Editing a nanobody against an Acinetobacter tRNA_anti-like family protein

The starting design is a nanobody that rests its CDR1 and CDR2 loops against an acidic stretch of its target, a tRNA_anti-like family protein from Acinetobacter, while CDR3 lies along neighbouring loops and strands.

Target sequence: MIKKIILSLLLLQSTAIFAKTVQLDELYQRYSEADYSSLELAEYNTEVDFQAIVSALDENIEGGVLLEVAGLKDSTTALARVVPVDTAAAQFSQLQEGQKVHLKCTVEMASGSEYLSLGECAVK

Starting nanobody: QVQLQESGGGLVQAGGSLRLSCAASGTISSIRAMGWYRQAPGKQREWVAGINSKGRTEYADFVKGRFTISRDNAKNTVFLQMNSLKPEDTAVYYCNRDFSSYPRRDEPWGKGTQVTVSS

All structures and binding outcomes here are computed, not measured. Numbering runs sequentially along each chain, without an antibody scheme. Each candidate edits the incumbent, the best binder so far.

1. Q: If the incumbent acquires p.Ser53Thr, which direction would binding move? A: Downward, the prediction says. In CDR2, Ser53 hydrogen-bonds to target Asp35, whereas the candidate has no reliable placement. Threonine keeps the hydroxyl, so its extra methyl may be hard to accommodate. Serine stays.

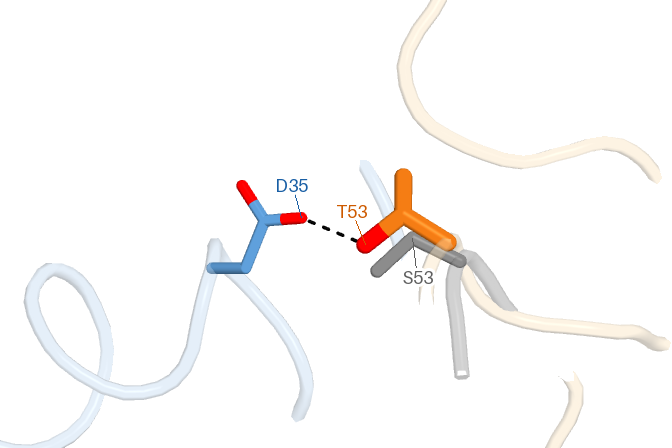
The p.Ser53Thr edit beside target Asp35, with the old side chain gray, the new one orange and the target blue. Throughout, dashed lines are the polar contacts of just the one model drawn; the text goes by what most predictions agree on, which may be fewer bonds.

2. Q: How would you characterise the effect of p.Asn52Ser/p.Lys54Arg/p.Arg104Ser? A: Very unfavourable: predicted binding suffers greatly. In the incumbent's CDR2, Asn52 hydrogen-bonds to target Ser37 and Glu40, and Lys54 leans on that glutamate; CDR3's Arg104 meets target Arg81. The candidate cannot be placed with confidence and is dropped, with no single edit identifiable as the cause.

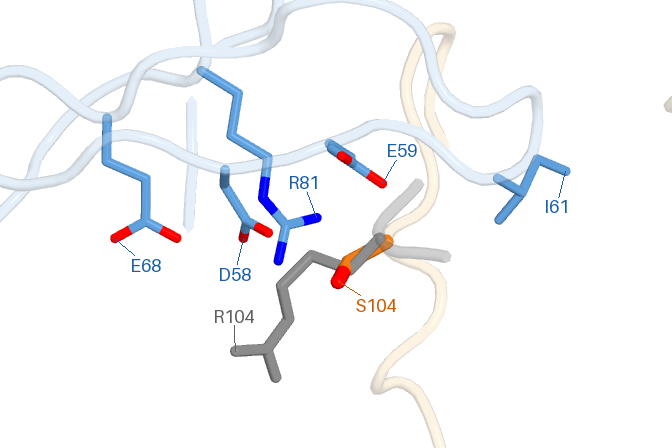
The p.Arg104Ser edit with target Asp58, Glu59, Ile61, Glu68 and Arg81.

3. Q: Does p.Arg56Ile/p.Glu58Phe/p.Tyr102Ser do anything to binding at all? A: Yes, it is predicted to weaken it sharply. Arg56 and Glu58 in CDR2 touch target Leu39 and hydrogen-bond to its backbone and to target Tyr44, respectively. CDR3's Tyr102 covers target Val83, Glu108, Ser117 and Gly119. Losing polar groups and a broad ring together may be too costly, though the new contacts are uncertain. The incumbent stands.

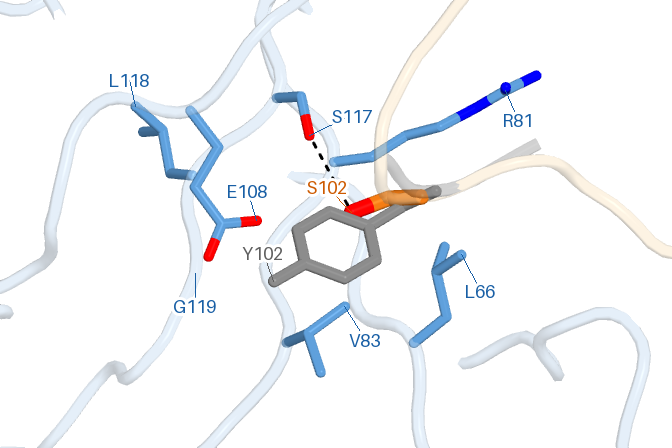
The p.Tyr102Ser edit with target Leu66, Arg81, Val83, Glu108 and Ser117 to Gly119.

4. Q: Suppose the incumbent takes on p.Pro103Val: where would binding go? A: Probably nowhere; the prediction stays about flat. Like proline, valine at this CDR3 position rests against target Ile61 and shares a backbone hydrogen bond with it, which may explain the tolerance. Its backbone also gains a bond to target Asn60, while binder Glu58 loses its bond to target Tyr44. Proline is retained.

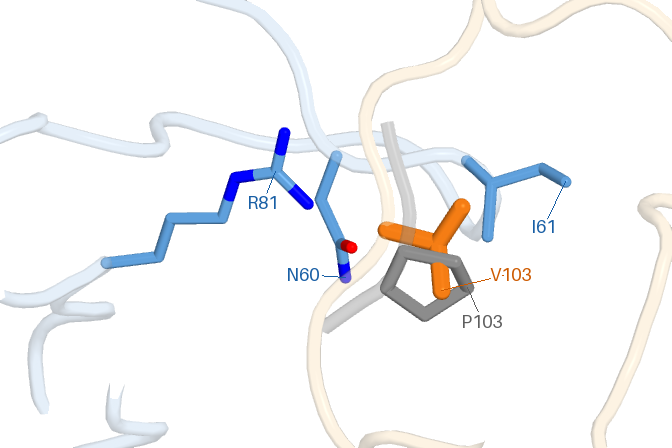
The p.Pro103Val edit with target Asn60, Ile61 and Arg81.

5. Q: What is the effect of p.Tyr102Thr on binding? A: Unfavourable: modelled binding suffers. Threonine still touches target Val83 and Ser117 and adds hydrogen bonds to the latter. However, the tyrosine's bonds to target Glu108 and Arg81 disappear, along with its contact with target Gly119. A short side chain apparently cannot span this patch, and tyrosine stays.

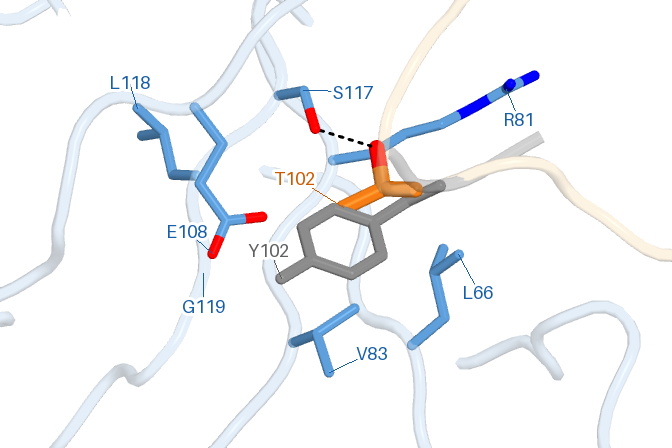
The p.Tyr102Thr edit with target Leu66, Arg81, Val83, Glu108 and Ser117 to Gly119.

6. Q: Does p.Phe99Ser make any difference? A: Yes, it weakens predicted binding. CDR3's Phe99 nestles against target Leu39, Met109 and Ser111. Serine preserves the backbone hydrogen bond with Ser111 but gives up the packing, suggesting that covering this largely nonpolar spot matters. The edit is discarded.

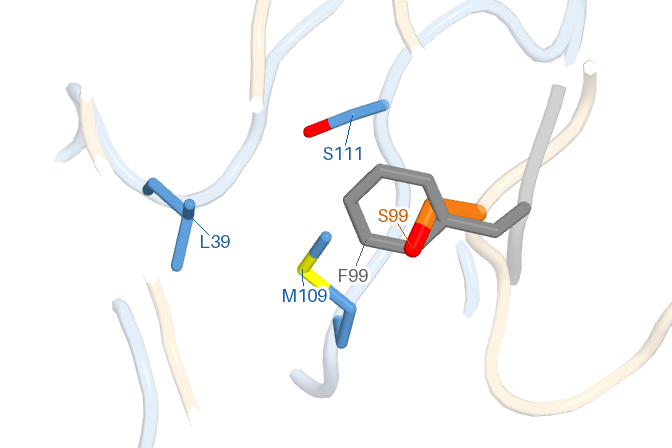
The p.Phe99Ser edit with target Leu39, Met109 and Ser111.

7. Q: With p.Ser100Val/p.Tyr102Met/p.Pro103Trp, which way would binding move? A: Steeply downward, by the computation. These CDR3 positions ordinarily meet target Ala110, the patch around Glu108, and Ile61, respectively. No dependable complex emerges after editing. Loss of the tyrosine or crowding by the larger replacements could be responsible, and none of the edits is kept.

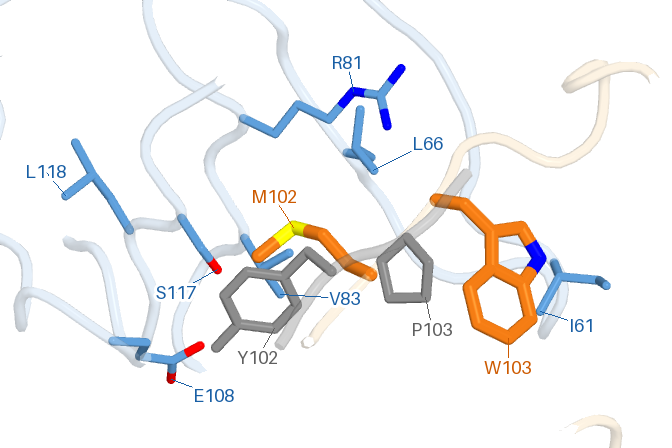
The p.Tyr102Met/p.Pro103Trp edits with target Ile61, Leu66, Arg81, Val83, Glu108, Ser117 and Leu118.

8. Q: How would you characterise the effect of p.Arg104Asn? A: Favourable: predicted binding improves. Binder Arg104 presses against target Arg81, putting positive charges close together, whereas neutral asparagine only grazes it. Easing that repulsion plausibly helps in this setting, although framework Gln44 loses contact with target Glu62. This candidate becomes the incumbent.

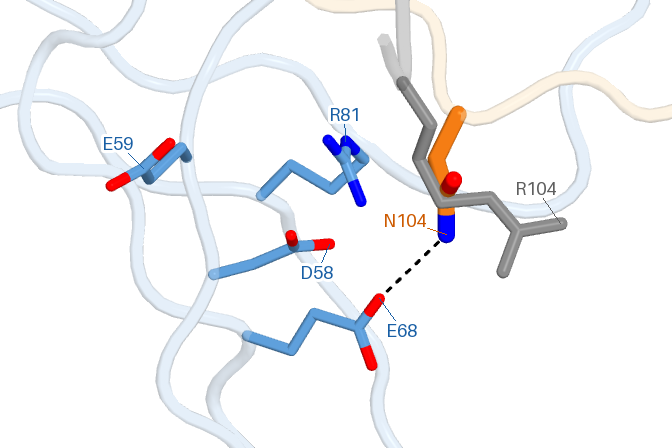
The p.Arg104Asn edit with target Asp58, Glu59, Glu68 and Arg81.

9. Q: Does p.Asp98Tyr alter binding at all? A: Yes, it is expected to weaken it greatly. CDR3's Asp98 lies against the target loop at Gly112 and Ser113. A bulky ring may not fit there, or the negative charge may matter; the candidate's position is too uncertain to tell. The edit is not adopted.

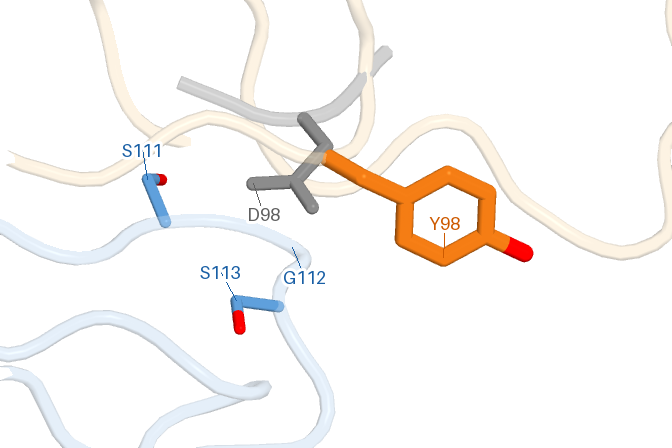
The p.Asp98Tyr edit with target Ser111, Gly112 and Ser113.

10. Q: If the incumbent acquires p.Arg32Lys, where would binding head? A: Downward, according to the model. CDR1's Arg32 forms a salt bridge with target Asp35, while lysine makes no lasting contact, and binder Phe99 also loses touch with target Leu39. Positive charge alone seems insufficient: arginine's reach and flat guanidinium group may be needed. Arginine stays.

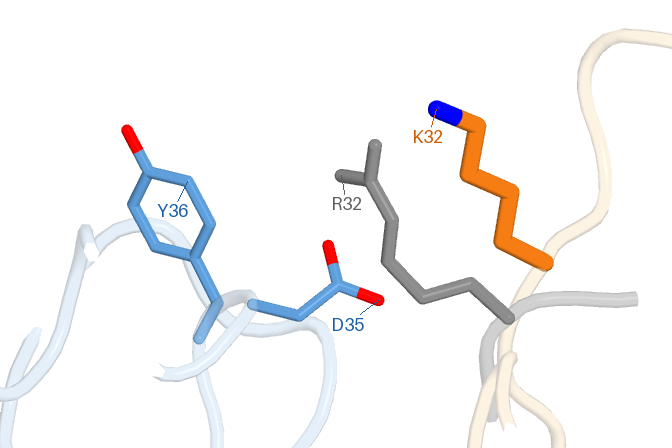
The p.Arg32Lys edit with target Asp35 and Tyr36.

11. Q: What effect does p.Ser100Gly/p.Ser101Gly/p.Tyr102Phe have? A: A strongly unfavourable one on computed binding. Binder Ser100 touches target Ala110, while binder Ser101 and Tyr102 both hydrogen-bond to target Glu108. The edits remove the hydroxyls and probably loosen CDR3, which could explain why no convincing pose is found. Their separate shares are unresolved, and the incumbent stands.

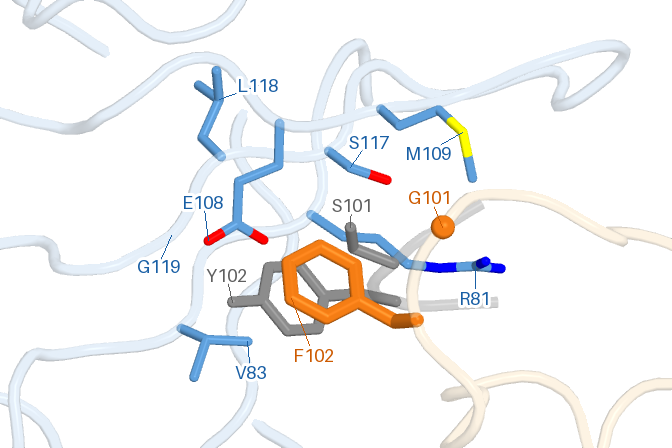
The p.Ser101Gly/p.Tyr102Phe edits with target Arg81, Val83, Glu108, Met109 and Ser117 to Gly119.

12. Q: Does p.Phe99His/p.Asn104Phe/p.Arg105Tyr do anything to binding? A: Yes, predicted binding becomes far weaker. In this incumbent's CDR3, Asn104 only skims target Arg81 and Arg105 has no stable partner. Putting the more polar histidine beside target Leu39 and Met109 is one plausible cost, but without a trustworthy structure the added aromatic rings remain suspects too. All three edits are dropped.

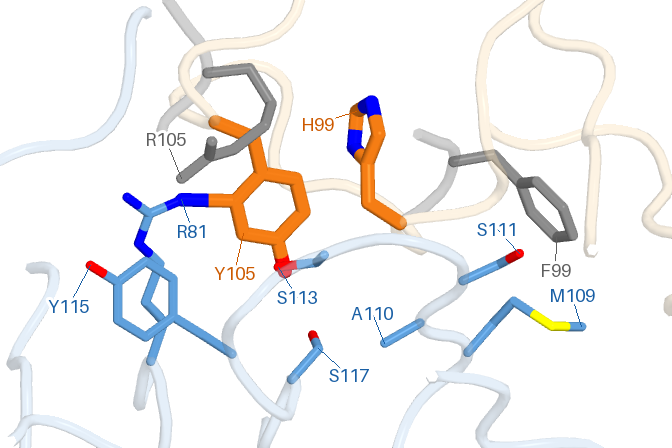
The p.Phe99His/p.Arg105Tyr edits with target Arg81, Met109 to Ser111, Ser113, Tyr115 and Ser117.

13. Q: Given p.Ser101Gly alone, which direction would binding move? A: Far downward, the prediction indicates. Binder Ser101 hydrogen-bonds to target Glu108 and the backbone of target Met109; with glycine, the binding geometry is unresolved. The serine probably both anchors and shapes CDR3, and it is kept.

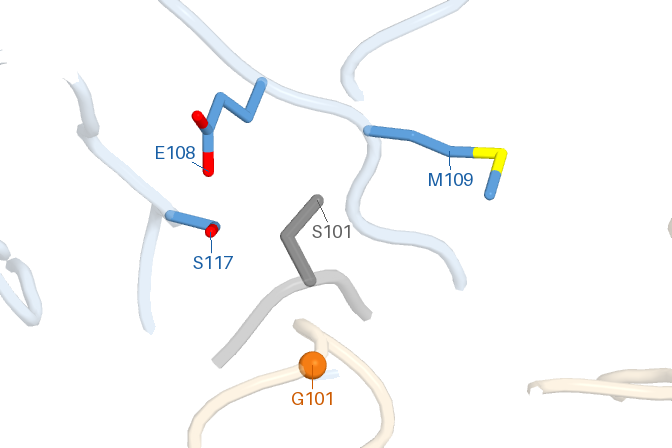
The p.Ser101Gly edit with target Glu108, Met109 and Ser117.

14. Q: How would you characterise the effect of p.Ala33Gly/p.Asp98Glu/p.Asn104Arg? A: Favourable: modelled binding improves. CDR1's Ala33 sits against target Ser111, whereas glycine only brushes that residue and target Gly112. Binder Glu98 keeps the aspartate's contacts with target Gly112 and Ser113, and the restored Arg104 lightly touches target Arg81 and Tyr115. These contacts do not explain the gain, though glycine might leave room for the longer glutamate. All three edits pass into the new incumbent.

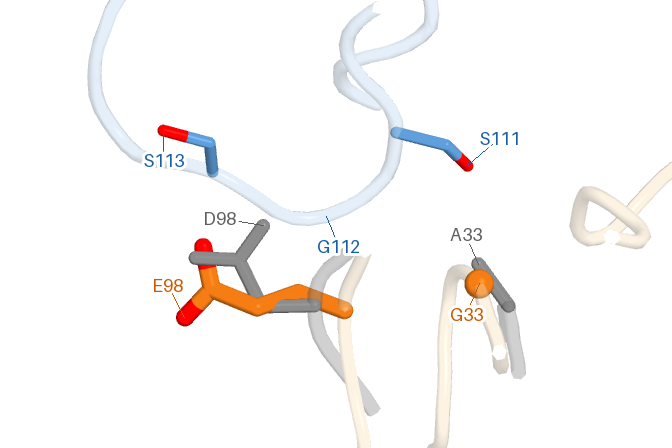
The p.Ala33Gly/p.Asp98Glu edits with target Ser111, Gly112 and Ser113.

15. Q: Does p.Arg32Gly/p.Gly33Ile/p.Phe99Leu change binding at all? A: Yes, it weakens it severely in the prediction. The edits remove the salt-bridge partner of target Asp35, add bulk near target Ser111 and Gly112, and replace the ring against target Leu39 and Met109. Any of these could contribute, and no credible arrangement is available to inspect. The incumbent stays.

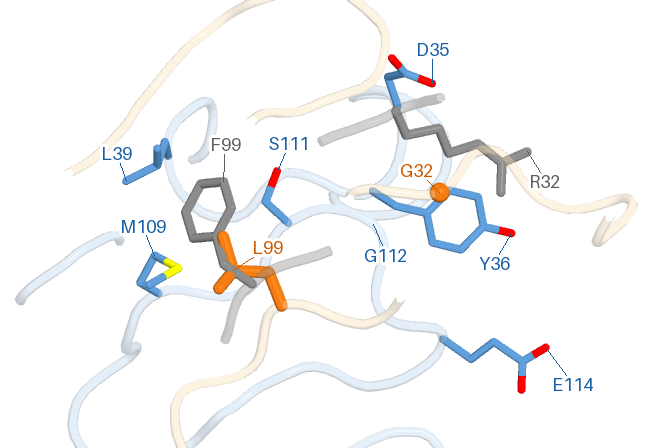
The p.Arg32Gly/p.Phe99Leu edits with target Asp35, Tyr36, Leu39, Met109, Ser111, Gly112 and Glu114.

16. Q: Were the incumbent to acquire p.Ser53Asp, which way would binding go? A: Sharply downward, as modelled. Serine's hydrogen bond to target Asp35 vanishes, and the new aspartate finds no steady partner, probably because the acids repel. Binder Arg32 loses its bridge to Asp35, and binder Asn52 its bond to target Glu40. New salt bridges from binder Lys54 and Arg104 to target Asp35 and Asp58, respectively, apparently cannot compensate. Serine is retained.

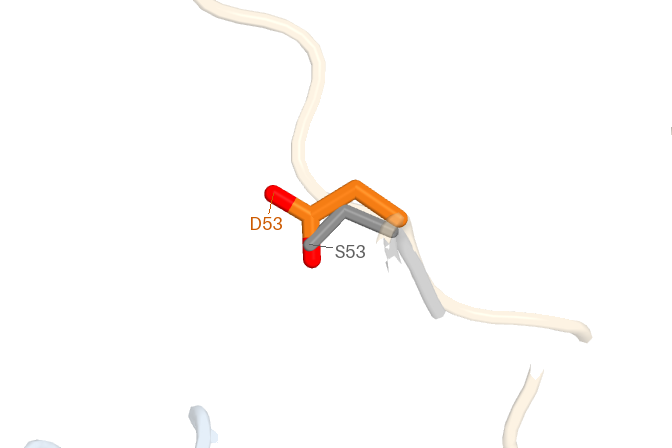
The p.Ser53Asp edit, with the old binder laid onto the new pose and no target residue near enough to draw.

17. Q: What is the effect of p.Arg32Asp/p.Glu58Arg/p.Arg104Met? A: Very unfavourable: expected binding falls a long way. Binder position 32 turns negative beside target Asp35, position 58 turns positive beside target Leu39 and Tyr44, and position 104 loses a lightly engaged arginine. Repulsion from Asp35 is plausible, but the edits are not separated and the new pose is doubtful. None is kept.

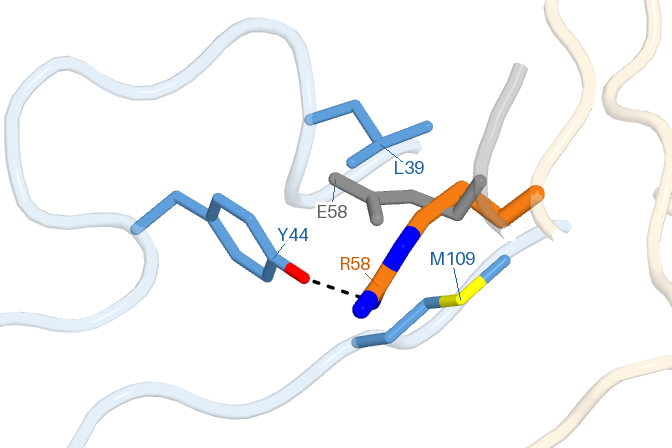
The p.Glu58Arg edit with target Leu39, Tyr44 and Met109.

The best design overall is candidate 14: QVQLQESGGGLVQAGGSLRLSCAASGTISSIRGMGWYRQAPGKQREWVAGINSKGRTEYADFVKGRFTISRDNAKNTVFLQMNSLKPEDTAVYYCNREFSSYPRRDEPWGKGTQVTVSS

With arginine back at position 104, it differs from the start only by p.Ala33Gly/p.Asp98Glu. Its interface is confidently modelled and its predicted binding is far better than the start's, a gain that cannot be assigned to either edit alone.

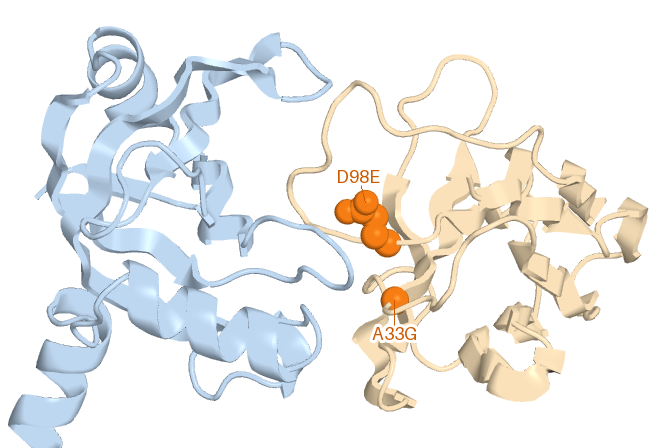
The whole final complex, with the target pale blue, the binder pale orange and the changes from the start, p.Ala33Gly/p.Asp98Glu, as orange spheres.

For this target, the predictions favour a binder that meets target Asp35 with arginine at position 32 and a small, unbranched serine at 53. In CDR3, they favour a nonpolar ring at 99 against target Leu39 and Met109, with Ser101 and the far-reaching Tyr102 hydrogen-bonding to target Glu108. Beside the target's Ser111 to Ser113 loop, glycine at 33 paired with glutamate at 98 does best. Position 103 tolerates valine as well as proline, and the preference at 104 may depend on how closely it approaches target Arg81. The predictions argue against lysine at 32, threonine or aspartate at 53, tyrosine at 98, and cutting back the side chains at 99, 101 or 102.